Tuning an antibody Fv against a SUF system protein

The starting design is an antibody Fv modelled against an FeS assembly SUF system protein from Ignavibacteriota, or possibly one domain of it.

Target: MRINYKQQQLIDDLFDHIKKKYPEIILKNLDVSPDDPEHIWINVIADMDEDKEIEMMEYSAELEADLLLDYGYRISIMPENPNAVYC

Starting design: VH: QVQLQESGPGLVKPSETLSLTCTVSGGSSRYYQDSWIRQPPGKGLEWIGYIRSSGRTNYNPSLKSRVTISVDTAKNQFSLNLNSVTAADTAVYYCARRFNEQDSDGYEYQAKAVWGQGTPVTVSS VL: DIVMTQSPLSLPVTPGEPASMSCRSSQSLLGRFFSDKLDWYLQKPGQSPQLLIYLASNRASGVSDRFSGSGSGTNFTLKISRVEAEDVGVYYCMQRPDGPATFGPGTKVDIK

This is the structural model for those sequences.
Amino acid sequence: MRINYKQQQLIDDLFDHIKKKYPEIILKNLDVSPDDPEHIWINVIADMDEDKEIEMMEYSAELEADLLLDYGYRISIMPENPNAVYC
Amino acid sequence: QVQLQESGPGLVKPSETLSLTCTVSGGSSRYYQDSWIRQPPGKGLEWIGYIRSSGRTNYNPSLKSRVTISVDTAKNQFSLNLNSVTAADTAVYYCARRFNEQDSDGYEYQAKAVWGQGTPVTVSS
Amino acid sequence: DIVMTQSPLSLPVTPGEPASMSCRSSQSLLGRFFSDKLDWYLQKPGQSPQLLIYLASNRASGVSDRFSGSGSGTNFTLKISRVEAEDVGVYYCMQRPDGPATFGPGTKVDIK
């Protein structure tokens, strides 16, 4: 997976903005969509209820669309099932 | 090469619905934001709303109760419906598309906005 | 609700000289990403608006390097380094947060 300097800046900015509003998320890793090699996934562990997860995803989707329209990069927050993570 | 053209009636009676269509030609962008903007005679620009290629809509709160923006992907068109019009809705109506496109070298992304020529609409009995 | 203001509302200019205009928002436009979501448009007489500057400082494709945008937060400036007769028209700033976009009232640029 190759990520240029600009993409990394946008990835960091998107994650930081989501983390600021939803501090319970934890960065897991970056990945590439199997359906689009230019689509970067920011995989996060999101220990939150379904209503809050939907709210977060709707908030992120607007920021992701802005990145795509302004910069041309497709970058998405991808929440992961918290039941797979034992504390 | 993306071009937008507004079409629809230039005269609408008060209390009726204003319906406009924007036809998009050219371009191959998969991701875009299509907007309606209006300009009353001698006044500034007022954003009405948008629809994104995802289907997500967003409307000016002052107009939200009366506005619907929709898309017909088979015809490459998006439309504005503005219900219950009054003389205050008299304006030139513009459609516009925001998108991003790589340059001819396929290397650098550039944000673009293309506007239609505008269509004057008068609300009068 | 973000209120956009522009000054001056009328800007008489002389070709060959620099010109400057400002745009102010009632709330900071920072904090969505590291760039301010503030764009500048020019509407020449009898024409549709055209994008000049996006994200406060980026020139749109095909826009002369005589135009530059700057500023952040609540204060933004558009500069023309050397005015040409074709630069006449109304210059609008527009903010676009996650909610509805808002245009400023415009700065009308005319030759003296």

Numbering runs sequentially along each chain. Antibody residues are marked VH or VL, and the others are the target's. All structures and binding effects here are computed, with none measured.

The Fv sits mainly on a helix spanning Glu62 to Tyr71. VH Arg52, Arg56 and Arg98, with VL Arg32, Lys37 and Arg96, form salt bridges to acidic Glu62, Asp66 and Asp70. VL Phe33 lies between this helix and a neighboring one, while CDR-H3 covers the loop at Gly72 and Tyr73. Each step mutates the baseline, the best design so far, and is judged against it.

1. Does VH R98P hurt binding? Prediction: yes, it does. VH Arg98, in CDR-H3, forms a salt bridge with Asp70, whereas proline makes no lasting target contact. Losing the charge pair probably matters, though proline may also distort the loop. The baseline stays.

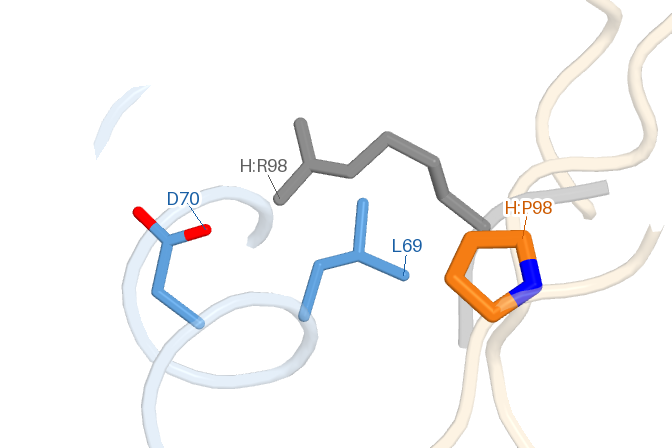
VH R98P near target Leu69 and Asp70, with the old side chain gray, the new one orange and target residues blue. Only one of the repeated predictions is pictured each time, with dashes for its possible hydrogen bonds; the text counts only contacts that most of the models share.

2. After VL F34D and VL Y54I, how well does the Fv bind? Prediction: probably about as well as before. In CDR-L1, VL Phe34 rests against Asp13, which the new aspartate only grazes. In the framework, isoleucine at VL 54 makes fuller contact with Asp70 than tyrosine does. The effects may cancel, or both may be small. Neither mutation is kept.

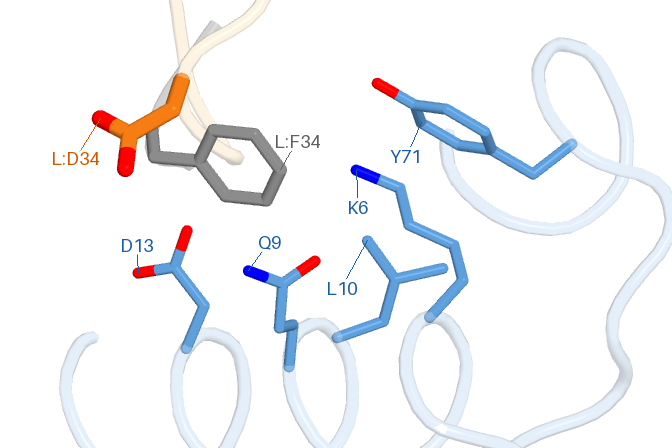
VL F34D with target Lys6, Gln9, Leu10, Asp13 and Tyr71.

3. Does binding get worse or better with VH N100M and VH Y109W? Prediction: better, most likely. VH Asn100 hydrogen-bonds to the backbone of Leu69 and Asp70, while methionine instead lies along the stretch from Leu69 to Gly72. Tryptophan at VH 109 gives up tyrosine's hydrogen bond to Glu38 but still covers Tyr71, Gly72 and Tyr73. Broader nonpolar contact from CDR-H3 plausibly helps, though the credit cannot be divided. Both mutations enter the baseline.

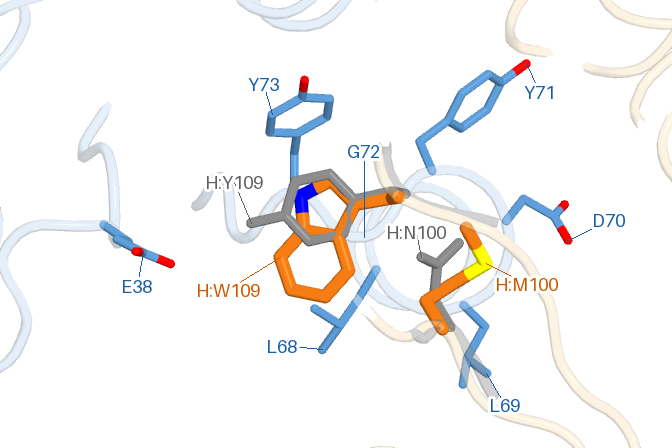
VH N100M and Y109W with target Glu38 and Leu68 through Tyr73.

4. Do VH W109L and VL F33N reduce binding? Prediction: yes, they reduce it. Leucine at VH 109 gains a backbone hydrogen bond to Tyr73 but leaves Tyr71. Asparagine at VL 33 hydrogen-bonds to Asp70, yet loses much of what phenylalanine touches, including Leu10, Leu14 and Leu63. New polar bonds seem a poor trade for this aromatic packing. The baseline stands.

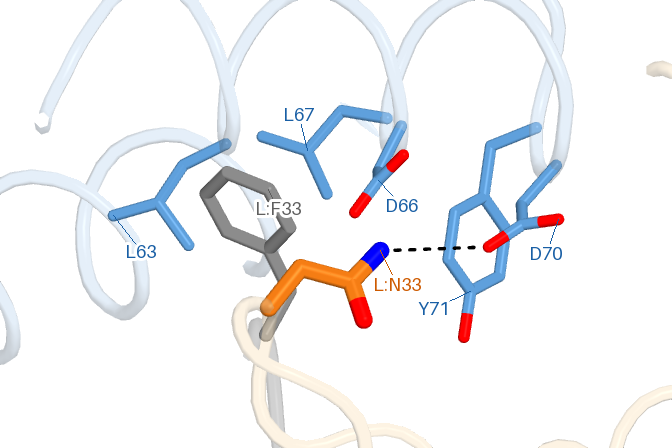
VL F33N with target Leu63, Asp66, Leu67, Asp70 and Tyr71, the old binder overlaid on the new pose.

5. Do VL R32K and VL S35D weaken or strengthen the Fv's grip? Prediction: they strengthen it. Lysine at VL 32 preserves the contacts with His17 and Leu63 but drops arginine's salt bridge to Asp66. Aspartate at VL 35 keeps serine's hydrogen bond to Tyr71 and now also presses against that residue, despite the like charge of nearby Asp70. A closer fit at Tyr71 may help, but the contacts do not clearly explain the gain. Both are carried forward.

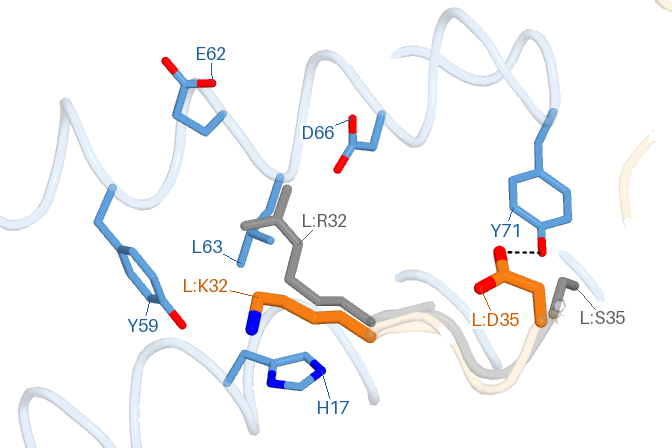
VL R32K and S35D with target His17, Tyr59, Glu62, Leu63, Asp66 and Tyr71.

6. Is binding diminished in the VH Y31D variant? Prediction: yes, diminished. VH Tyr31, in CDR-H1, lies against Leu68 and Arg74 and hydrogen-bonds to the latter. Aspartate touches only Leu68. Its charge might seem to suit arginine, but no salt bridge forms, perhaps because the side chain is too short. Tyrosine stays.

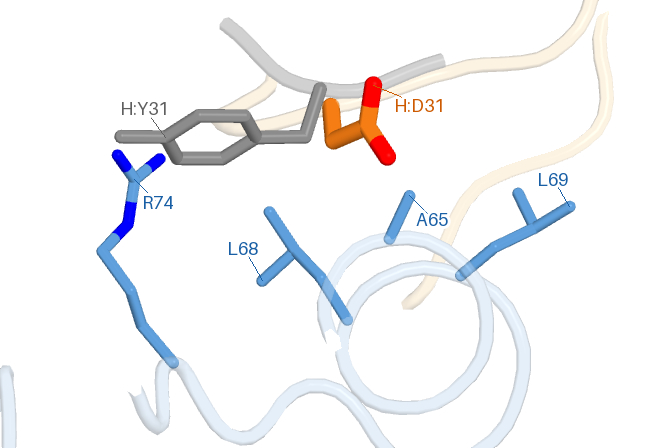
VH Y31D with target Ala65, Leu68, Leu69 and Arg74.

7. Do VH M100L and VL R96S hurt binding? Prediction: yes, badly. Branched leucine at VH 100 misses Gly72, which methionine reaches. In CDR-L3, serine loses the salt bridge from VL Arg96 to Asp70, and VL Leu55 also comes away from Asp70. The fit around that end of the helix appears to loosen, though either mutation could be responsible. Both are dropped.

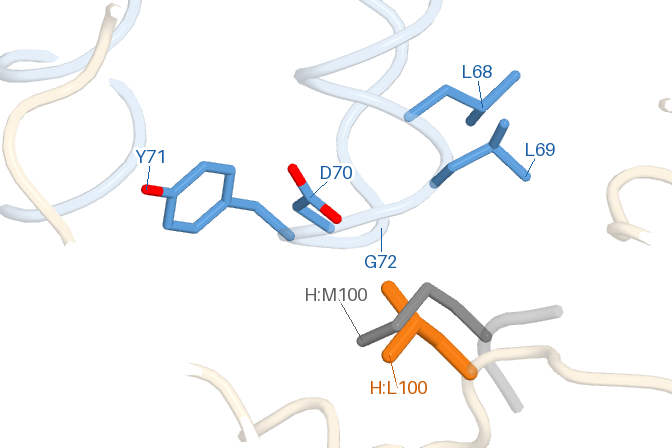
VH M100L with target Leu68 through Gly72.

8. After VH Y31F and VL R96M, how well does the Fv bind? Prediction: probably about as well as before. Phenylalanine at VH 31 still meets Leu68 and Arg74 without the hydrogen bond, suggesting that the ring matters more than the hydroxyl. Methionine at VL 96 has no stable target contact, so arginine's salt bridge to Asp70 looks dispensable in this pairing. The baseline is unchanged.

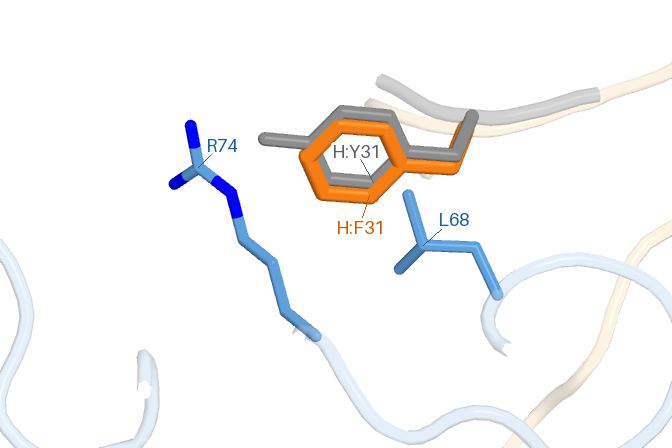
VH Y31F with target Leu68 and Arg74.

9. Does binding get worse or better with VL F34V and VL R96Y? Prediction: much worse, most likely. Valine at VL 34 trades packing against Asp13 for a backbone hydrogen bond, and tyrosine at VL 96 only brushes Asp70. VL Leu55 again loses Asp70. Given step 8, the missing salt bridge alone is an unlikely explanation, and a poorly fitting ring or the valine may be involved. Neither is kept.

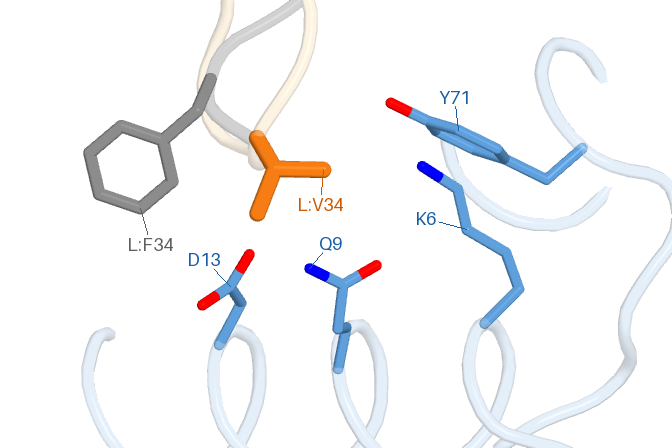
VL F34V with target Lys6, Gln9, Asp13 and Tyr71.

10. Do VH Y31R and VH R52K reduce binding? Prediction: yes, they reduce it. Arginine at VH 31 touches Leu68 and Leu69 but loses Arg74, whose charge it shares. Lysine at VH 52, in CDR-H2, retains the Asp66 salt bridge and the Leu69 contact. Suspicion therefore falls on the missing ring at VH 31, as in step 6, without proof. The baseline holds.

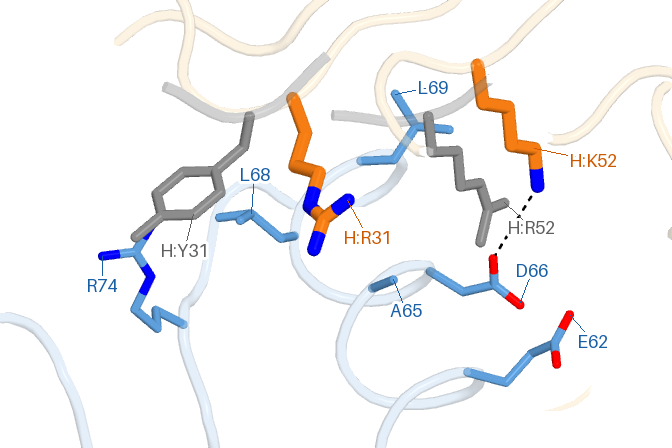
VH Y31R and R52K with target Glu62, Ala65, Asp66, Leu68, Leu69 and Arg74.

11. Do VH M100N and VL F33Y weaken or strengthen the grip? Prediction: they weaken it. Asparagine at VH 100 restores its backbone hydrogen bonds but covers less of the helix end. Tyrosine at VL 33 hydrogen-bonds to the backbone of Leu63 and Leu67, abandoning Leu10, Asp13 and Leu14. VL Lys37 also loses its bridge to Asp70. As in step 4, polar bonds seem not to repay lost packing. Both mutations are discarded.

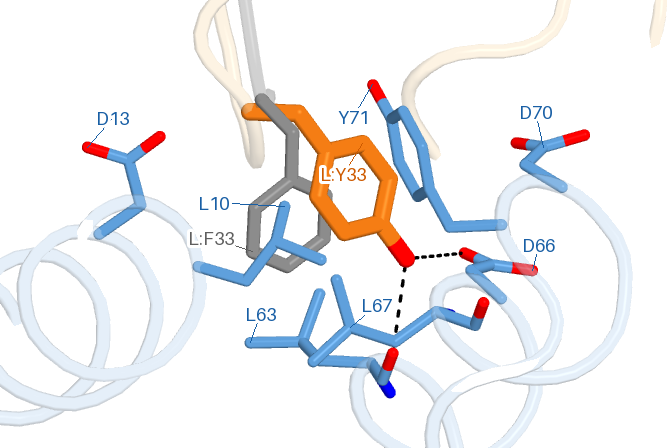
VL F33Y with target Leu10, Asp13, Leu63, Asp66, Leu67, Asp70 and Tyr71.

12. Is binding diminished in the VL P100T variant? Prediction: no, it is enhanced. Neither proline nor threonine at this CDR-L3 position holds any contact with the target, so the contacts offer no explanation. Removing proline's backbone constraint might let the loop settle differently. Threonine joins the baseline.

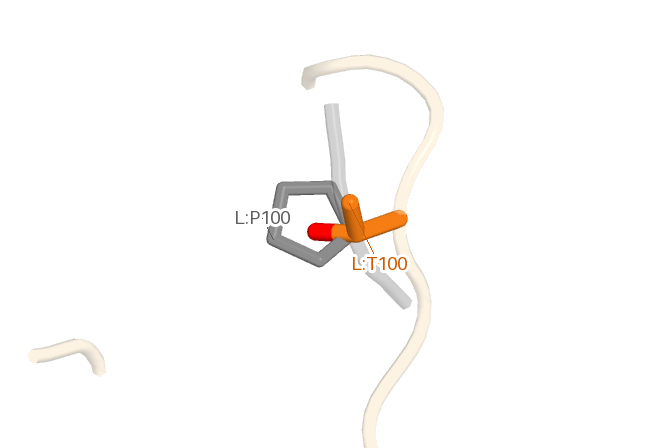
VL P100T, with no target residue close enough to be drawn.

13. Do VL F34L and VL D35F hurt binding? Prediction: yes, severely. Leucine at VL 34 still meets Asp13. Phenylalanine at VL 35 touches Tyr71 but cannot make aspartate's hydrogen bond. Nearby, VL Lys32 loses its packing with His17 and Leu63, and VL Phe33 loses Leu10, suggesting that CDR-L1 shifts. The baseline stays.

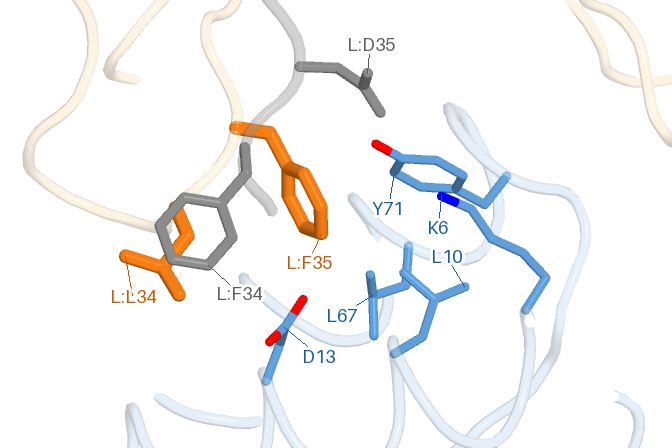
VL F34L and D35F with target Lys6, Leu10, Asp13, Leu67 and Tyr71.

14. After VL D35L, how well does the Fv bind? Prediction: probably far less well than before. Leucine touches Tyr71 without hydrogen-bonding to it, and the backbone bond from VL Lys32 to His17 disappears too. This single mutation supports a need for a small polar side chain here, and suggests that position 35 could account for step 13. Aspartate remains.

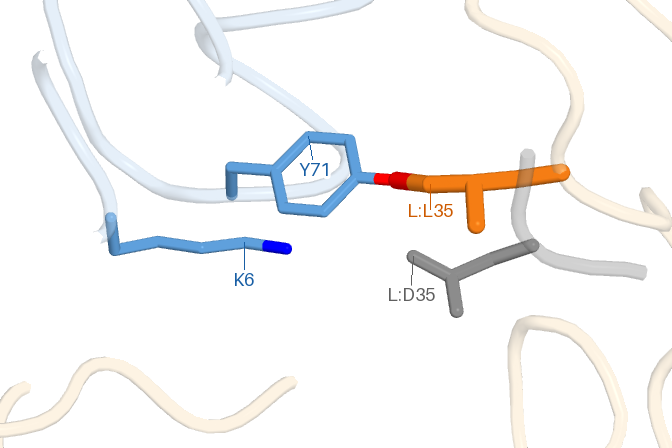
VL D35L with target Lys6 and Tyr71.

15. Does binding get worse or better with VH Y32F? Prediction: most likely neither. Both rings at this CDR-H1 position merely skim Leu69, so the hydroxyl appears to contribute little. The mutation is not kept.

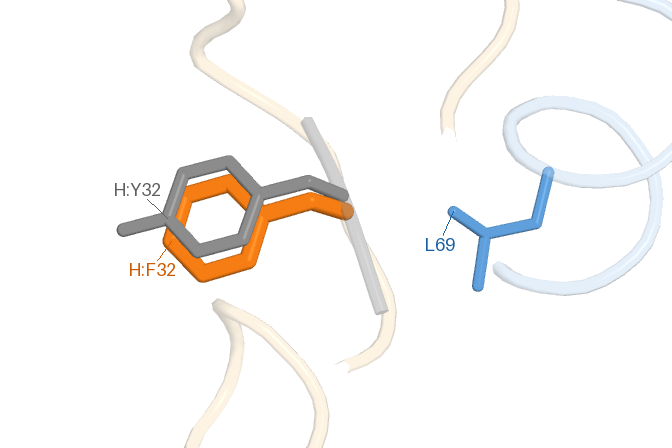
VH Y32F beside target Leu69.

The best design is the one from step 12, predicted to bind far better than the start, with a confidently modelled interface. It carries VH N100M and Y109W, plus VL R32K, S35D and P100T.

Final design: VH: QVQLQESGPGLVKPSETLSLTCTVSGGSSRYYQDSWIRQPPGKGLEWIGYIRSSGRTNYNPSLKSRVTISVDTAKNQFSLNLNSVTAADTAVYYCARRFMEQDSDGYEWQAKAVWGQGTPVTVSS VL: DIVMTQSPLSLPVTPGEPASMSCRSSQSLLGKFFDDKLDWYLQKPGQSPQLLIYLASNRASGVSDRFSGSGSGTNFTLKISRVEAEDVGVYYCMQRPDGTATFGPGTKVDIK

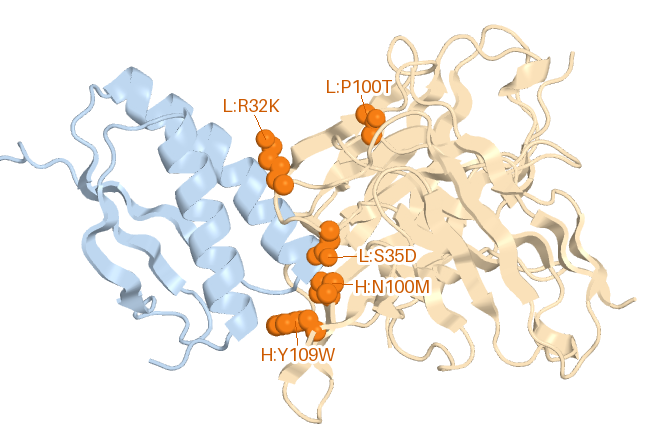
The final complex, with the target pale blue, the binder pale orange and side chains that differ from the start as orange spheres.

What does this target want? The predictions favor nonpolar coverage of Leu69 through Tyr73, supplied together by VH Met100 and Trp109, and phenylalanine at VL 33 among the leucines of the two helices. They favor an aromatic ring at VH 31 against Leu68 and Arg74, and a small hydrogen-bonding residue at VL 35 beside Tyr71. Positive charges face the acidic helix, notably VH Arg98 at Asp70, with VH Arg52, VH Arg56 and VL Lys37 alongside. Lysine at VL 32 and threonine at VL 100 are also favored, for less clear reasons.

The predictions argue against bulky nonpolar residues at VL 35, charges at VH 31, proline at VH 98, and trading packing for polar bonds at VL 33 or VH 100. VL 96 calls for caution: methionine appears tolerated, but serine and tyrosine each belong to a pair with much weaker predicted binding.